The target was the phage tail assembly chaperone protein (TAC) from Halobacteroidaceae.

Target sequence: MRTIQIGNKELGLRATPLALLYYRQEFDEDLIEDLVSLQDMAKMADGDFSGFDSVKILQICYAMNKADNFGKQFHGFEKWLSELESIDFADENFMMNVIEEASDGFFRSAANGGNPKLKGK

Starting nanobody, numbered sequentially along the chain: EVQLVESGGGLVQAGGSLRLSCAASGFTVSDNRMGWYRQAPGKQRVVVASILGTGFKYYPDSVKGRFTISRDNAKNTVYLQMNSLKPEDTAVYYCAKVDPYGPNNYYHWGQGTQVTVSS

Backbone model:
């Protein structure tokens, strides 16, 4: 579980089975399959990001944010997006933080030591 | 103690190549998010490459296809291969270990290495 800053908002993210359900319910797609596809494209592209779908990153973020808000009233994806005005959707930290949280939560064997414990300067 | 030591900077002609190295100690580079950042005089420090512990990489459009981040786990070292260098790439280049810190990130910076690209 992680909190990320996006624009002037702080969003809690949970990479749990509930996020998988919410992703299928909202987008009729498989979060794990999409996450694997994003990572495979990055490896095959040899640094070429022309094929990245920034909406896919936002969809993964939405599902994890909804999962963190379990038991509360929560907006659909379009309304959720409308509240993210004045943000850089291609921002390094947004993309990397979302993918890192999803990967650490769903691919535990690949994320050995995925909880940074060091705090410092 | 986290320590990062950059090397490999220097003077190079436009169109040339350089490889920067970041020797790390106090942690394992393959378990952590690492990045290369640059700062030109009077400008903000900006990302030029990032790599997650899982190996997922990010590059801004300004360097895509020219710069490549990599790591050597046996040497606990991160690299930046810079090809087709332009005068606009002139800057101090910094290696960083990037940790989550509340809603933001915490950066452990190296001392930096100067890269100068002459026209």
């Amino acid at each position: 579980m992680r909190t990320i800053q996006i624009g002037n908002k702080e969003l809690g993210l949970r990479a749990t089975p509930l996020a998988l359900l919410y992703y299928r319910q909202e987008f009729d797609e498989d979060l794990i399959e999409d996450l694997v596809s994003l990572q495979d494209m990055a490896k095959m592209a040899d640094g070429d990001f022309s094929g990245f779908d920034s909406v896919k990153i936002l969809q993964i973020c939405y599902a994890m944010n909804k999962a963190d808000n379990f038991g509360k009233q929560f907006h659909g994806f379009e309304k959720w997006l409308s509240e993210l005005e004045s943000i850089d959707f291609a921002d390094e930290n947004f993309m990397m933080n979302v993918i890192e949280e999803a990967s650490d939560g769903f691919f535990r064997s690949a994320a050995n030591g995925g909880n940074p414990k060091l705090k410092g300067k | 103690e986290v320590q990062l030591v950059e090397s490999g900077g220097g003077l190079v002609q436009a169109g040339g190549s350089l490889r920067l190295s970041c020797a790390a100690s106090g942690f394992t580079v393959s378990d952590n998010r690492m990045g290369w950042y640059r700062q030109a005089p009077g400008k903000q420090r900006v990302v030029v490459a990032s790599i997650l512990g899982t190996g997922f990489k990010y590059y801004p459009d300004s360097v895509k296809g020219r710069f490549t981040i990599s790591r050597d786990n046996a040497k606990n070292t991160v690299y930046l291969q810079m090809n087709s260098l332009k005068p606009e790439d002139t800057a101090v280049y910094y290696c960083a270990k990037v940790d989550p810190y509340g809603p933001n990130n915490y950066y452990h910076w190296g001392q930096g290495t100067q890269v100068t690209v002459s026209s």

Nothing here was measured experimentally; all structures and binding effects are computational predictions.

The first candidate, K97F/H108W, was predicted to impair binding, so the starting nanobody remained the current lead. Neither CDR3 position had steadily engaged the target. The new rings reached target L118 and G120, but binder F56 lost contact with target F52 and M96, apparently a poor exchange.

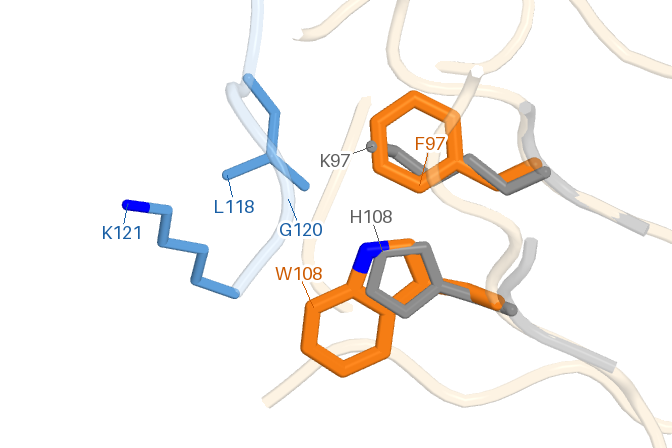
K97F/H108W near target L118, G120 and K121, with old side chains gray, new ones orange and target residues blue. Only one of the repeated predictions is pictured each time, with dashes for its possible hydrogen bonds; the discussion ignores those that don't recur across predictions.

For D31G/N105P, predicted binding was much weaker. Binder D31 had only grazed the target, whereas N105 had formed a hydrogen bond to target N93, which a proline side chain cannot supply. The candidate could not be placed reliably on the target, leaving the cause uncertain.

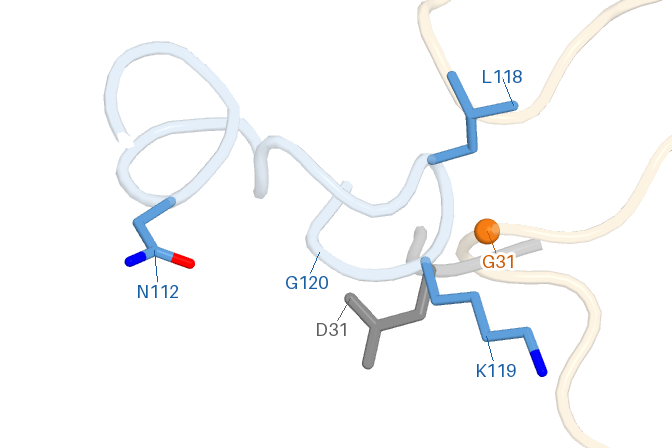
D31G near target N112, L118, K119 and G120.

T54W/H108Y was predicted to be neutral. In CDR2, T54 had only brushed target Q39 and S103; tryptophan lay against both, reached target I99 and hydrogen-bonded to S103. Binder F56, however, lost its contact with Q39, perhaps offsetting the gain. Binder position 108 still had no steady partner.

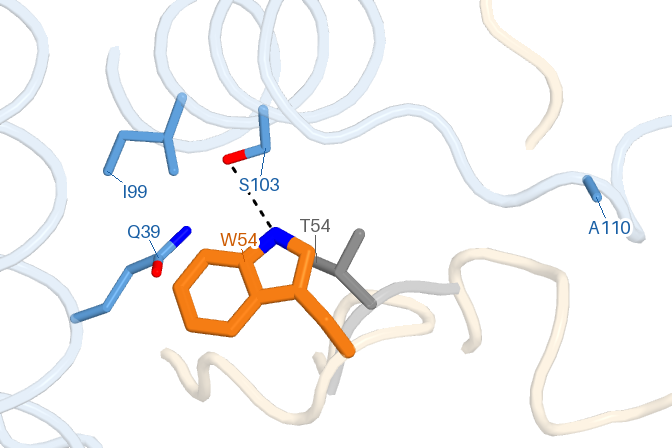
T54W with target Q39, I99, S103 and A110.

T54A/Y58F was expected to enhance affinity and became the current lead. With the smaller alanine, the binder backbone at position 54 hydrogen-bonded to target Q39. Removing the hydroxyl of binder Y58 cost a hydrogen bond to the backbone of target A90, but the remaining ring rested against target A90, D91, E92 and M96. Binder K57 also gained contact with target G47, while binder R33 and F56 lost theirs with M96. Neither edit could be credited alone.

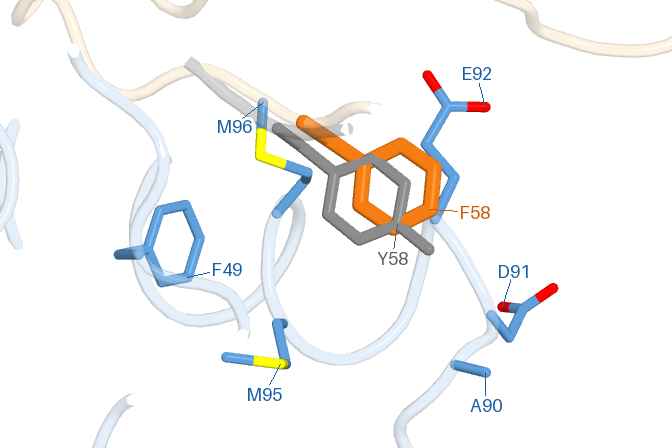
Y58F among target F49, A90, D91, E92, M95 and M96.

S50F/I51P was predicted to be strongly deleterious, and no dependable complex emerged. Binder S50 had hydrogen-bonded to target E92, while binder I51 scarcely met the target. A phenyl ring may have crowded the carboxylate while depriving it of a donor, and proline may have distorted the CDR2 strand.

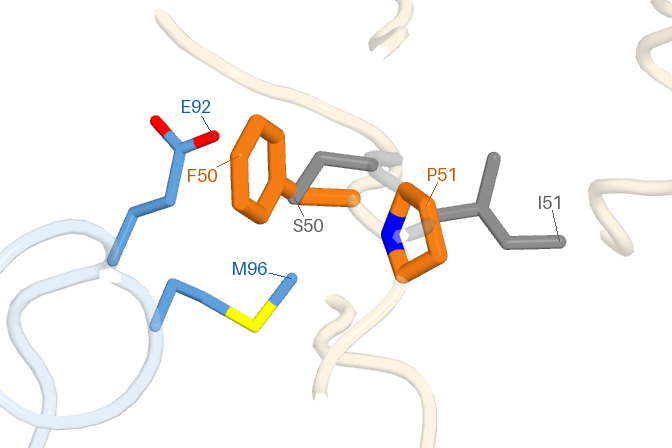
S50F/I51P superimposed on the earlier pose, with target E92 and M96.

Predicted binding was also far weaker with L52N/Y101G. Binder L52 had lain against M96, I99 and E100 on a target helix; the polar asparagine lost I99, suggesting a poor match to this nonpolar patch. The salt bridge from binder R33 to target E92 gave way to one with E100, and the hydrogen bond to target Q39 disappeared. Binder position 101 had no steady contact before or after.

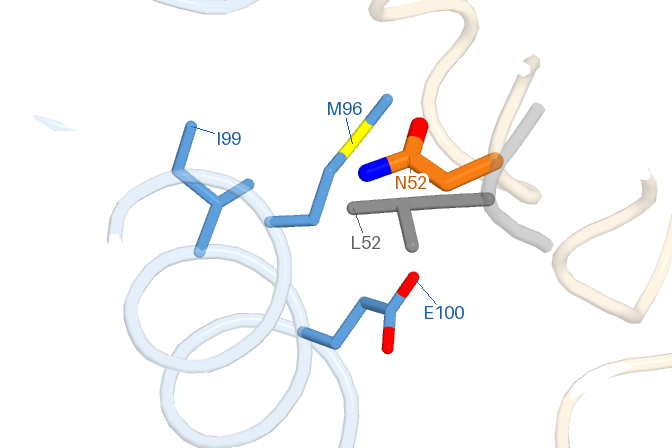
L52N beside target M96, I99 and E100.

G53A/A54T was expected to reduce affinity. Binder position 53 stayed out of steady contact, while restoring threonine at 54 removed the backbone hydrogen bond to target Q39. Binder K57 also left target G47. This reversal suggested that alanine 54 had contributed to the earlier gain.

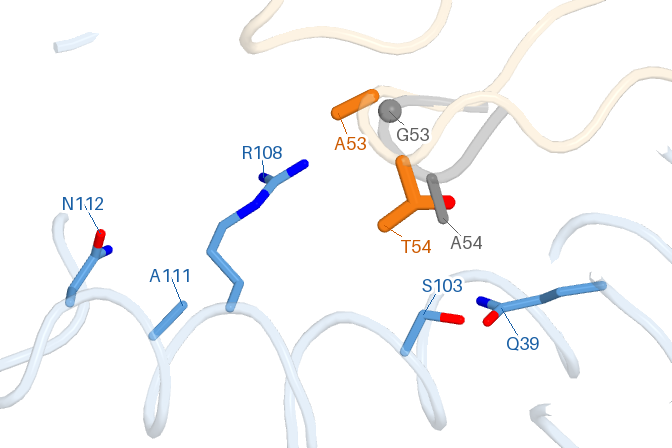
G53A/A54T near target Q39, S103, R108, A111 and N112.

L52N/G53R was predicted to impair binding severely. Where glycine had made no steady contact, arginine formed a salt bridge with target D104 but also approached the like charge of target R2. Asparagine again failed to contact target I99, and the bond to target Q39 was lost, probably outweighing the new ion pair.

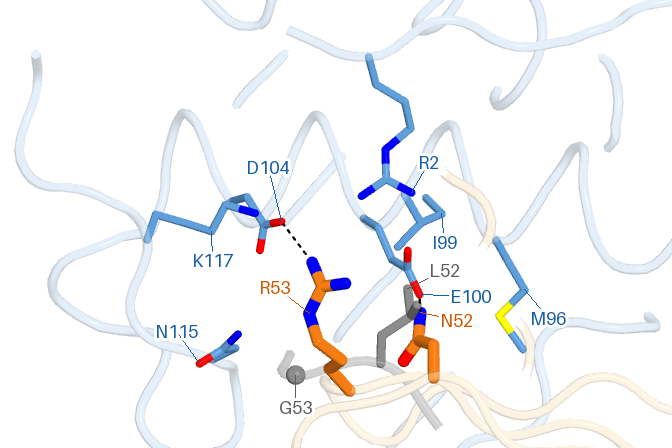
L52N/G53R with target R2, M96, I99, E100 and D104.

With R33H/K57E, predicted binding was much weaker and the binding geometry became uncertain. Binder R33 had paired with target E92 and hydrogen-bonded to target N93 and N97, a network that the shorter, mostly neutral histidine was unlikely to sustain. Binder K57 had paired with target D46, which glutamate would tend to repel. Either edit could have been responsible.

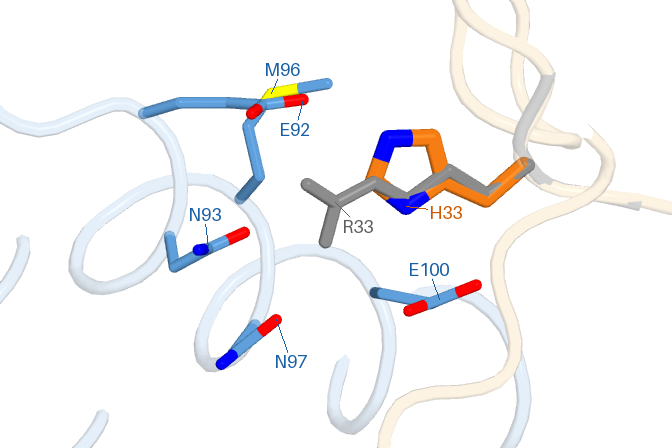
R33H superimposed on the earlier pose, with target E92, N93, M96, N97 and E100.

A54T/P100A was predicted to be deleterious. Threonine again came without the bond to target Q39. Binder A100 replaced proline's packing against target R2 with a backbone hydrogen bond, but the nanobody shifted, separating its F56 from target L38 and breaking the backbone bond between its P103 and target Q5.

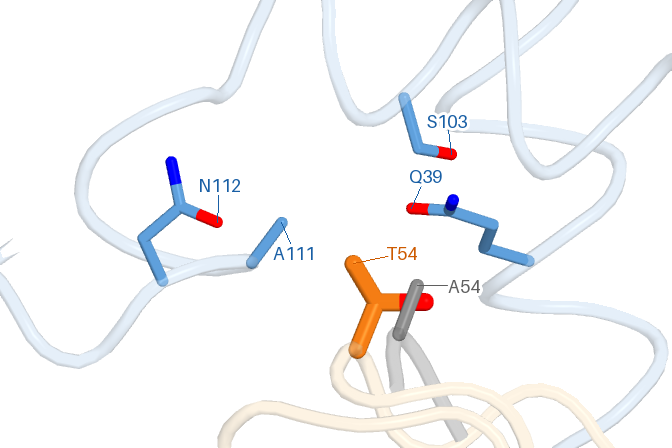
A54T near target Q39, S103, A111 and N112.

G102L/P103L was expected to reduce affinity sharply. Binder L102, like glycine, only skimmed target T3. Binder L103 touched target T3 and E10 but lacked proline's backbone bond to target Q5, and hydrogen bonds to target Q39 and R2 also vanished. Two bulky leucines may have altered how CDR3 sat against the target strands.

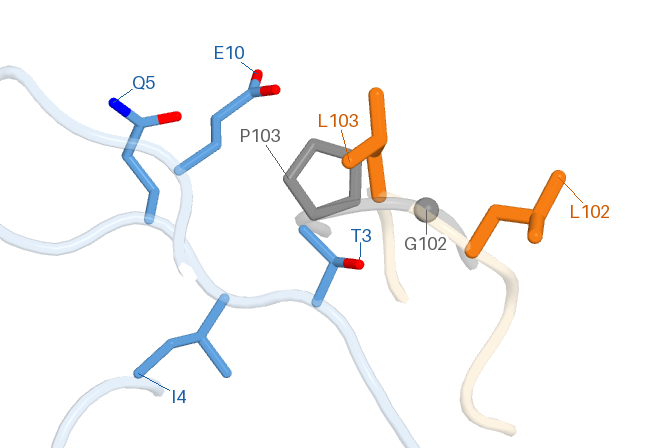
G102L/P103L beside target T3, I4, Q5 and E10.

G55Y/N105Q was predicted to impair binding greatly, and yielded no trustworthy bound structure. Binder G55 had lacked a steady partner, whereas N105 had hydrogen-bonded to target R2 and N93. The longer glutamine might have misplaced its amide, or losing glycine might have strained CDR2.

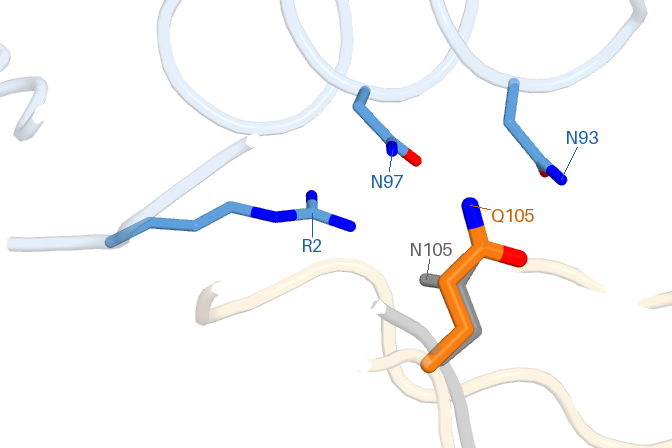
N105Q superimposed on the earlier pose, with target R2, N93 and N97.

G102Q/P103A left predicted binding essentially unchanged and was not adopted. Binder Q102 remained marginal, while A103 touched target T3 and E10 and preserved the backbone bond to target Q5. Neither glycine nor proline therefore seemed indispensable here.

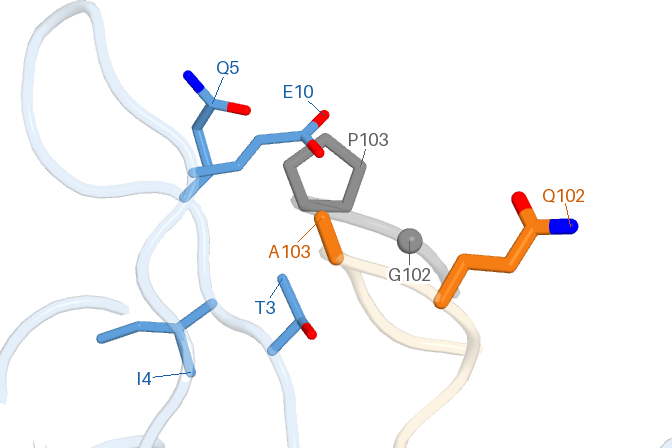
G102Q/P103A beside target T3, I4, Q5 and E10.

For L52F/G55Y, predicted binding was weaker. Binder F52 exchanged target M96 for S103, and binder Y55 newly reached target Q39, A42 and K43. The nanobody moved, possibly to accommodate the rings, and lost its backbone hydrogen bonds to target Q39 and Q5.

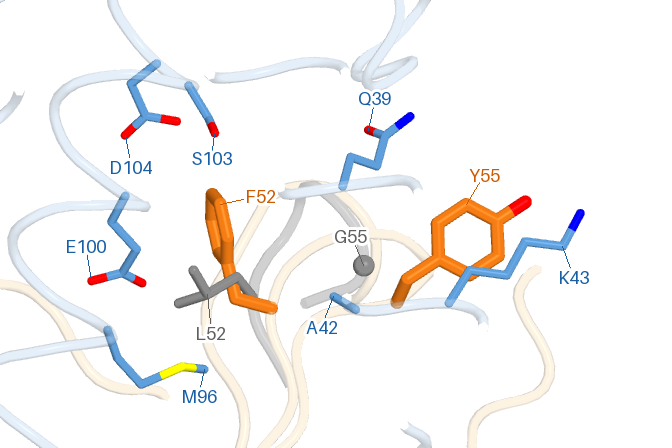
L52F/G55Y with target Q39, A42, K43, M96, E100 and S103.

L52N/A54V was predicted to be highly deleterious. Asparagine hydrogen-bonded to target E100 but once more lost target I99, and binder R33 lost its salt bridge to target E92. Valine, β-branched like threonine, did not retain the backbone bond to target Q39.

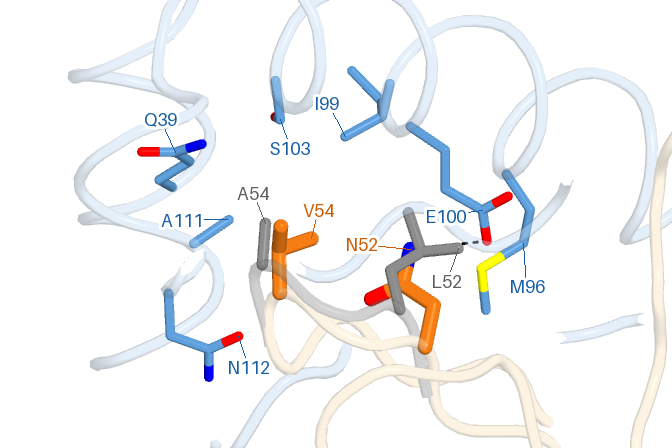
L52N/A54V with target Q39, M96, I99, E100 and S103.

G53A/Y101E was predicted to improve binding and became the current lead. The edited residues' own contacts explained little: A53 just reached target N112, and E101, like tyrosine, had no steady partner. The benefit may have been indirect, since binder R33 added a salt bridge to target E100 and binder N105 a hydrogen bond to target N97.

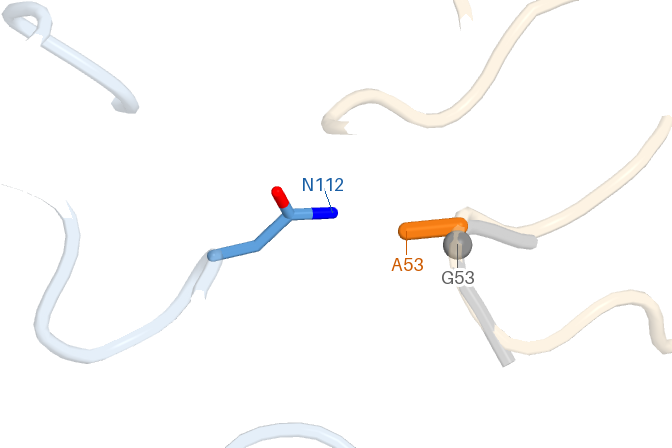
G53A near target N112.

L52I/Y106K was predicted to be beneficial and was carried forward. Isoleucine, nonpolar and similar in size to leucine, retained target M96, I99 and E100, while binder position 106 remained without steady contact. Binder R33 regained target M96, and the backbones of binder G102 and P103 bonded to target T3 and N97, respectively, as hydrogen bonds to target Q5 and R2 were lost. The contributions of the two edits could not be separated.

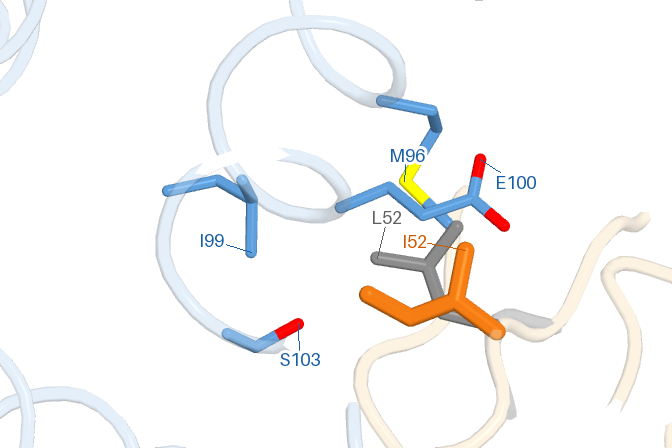
L52I beside target M96, I99, E100 and S103.

The best design overall carried L52I/G53A/T54A/Y58F/Y101E/Y106K, and its predicted binding was much stronger than that of the starting nanobody, with a confidently modelled interface.

Final sequence: EVQLVESGGGLVQAGGSLRLSCAASGFTVSDNRMGWYRQAPGKQRVVVASIIAAGFKFYPDSVKGRFTISRDNAKNTVYLQMNSLKPEDTAVYYCAKVDPEGPNNKYHWGQGTQVTVSS

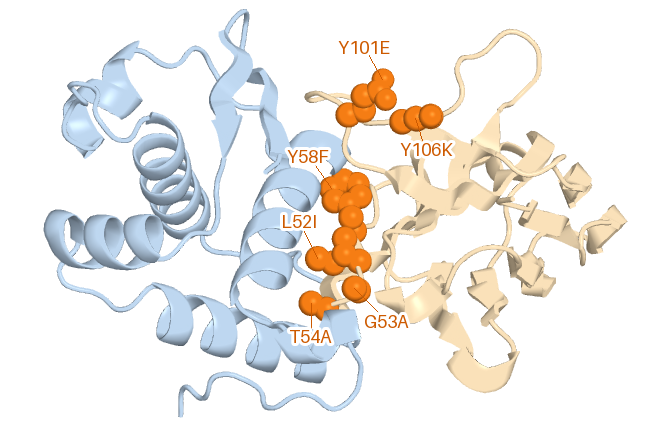
The final complex, with the target pale blue, the binder pale orange and side chains that differ from the start as orange spheres.

The predictions favored a binder that met both the polar and nonpolar character of the target helix from E92 to E100. Arginine at binder position 33 bridged both glutamates, hydroxyls on binder Y37 and S50 bonded to E92, and binder N105 and Y107 bonded to target N93. The nonpolar patch at target M96 and I99 suited a medium-sized aliphatic residue at binder position 52, alongside aromatic rings at 56 and 58. At the edges, the models favored alanine at binder 54 for its backbone bond to target Q39, lysine at binder 57 opposite target D46, and a CDR3 backbone able to bond to the target strand around T3 and Q5.

The disfavored candidates carried asparagine or phenylalanine at binder position 52, β-branched residues at 54, paired leucines at 102 and 103, or replacements of binder R33, S50, K57 or N105, although each was tested only as part of a double edit. Large side chains that added peripheral contacts while disturbing existing ones brought no predicted gain in affinity.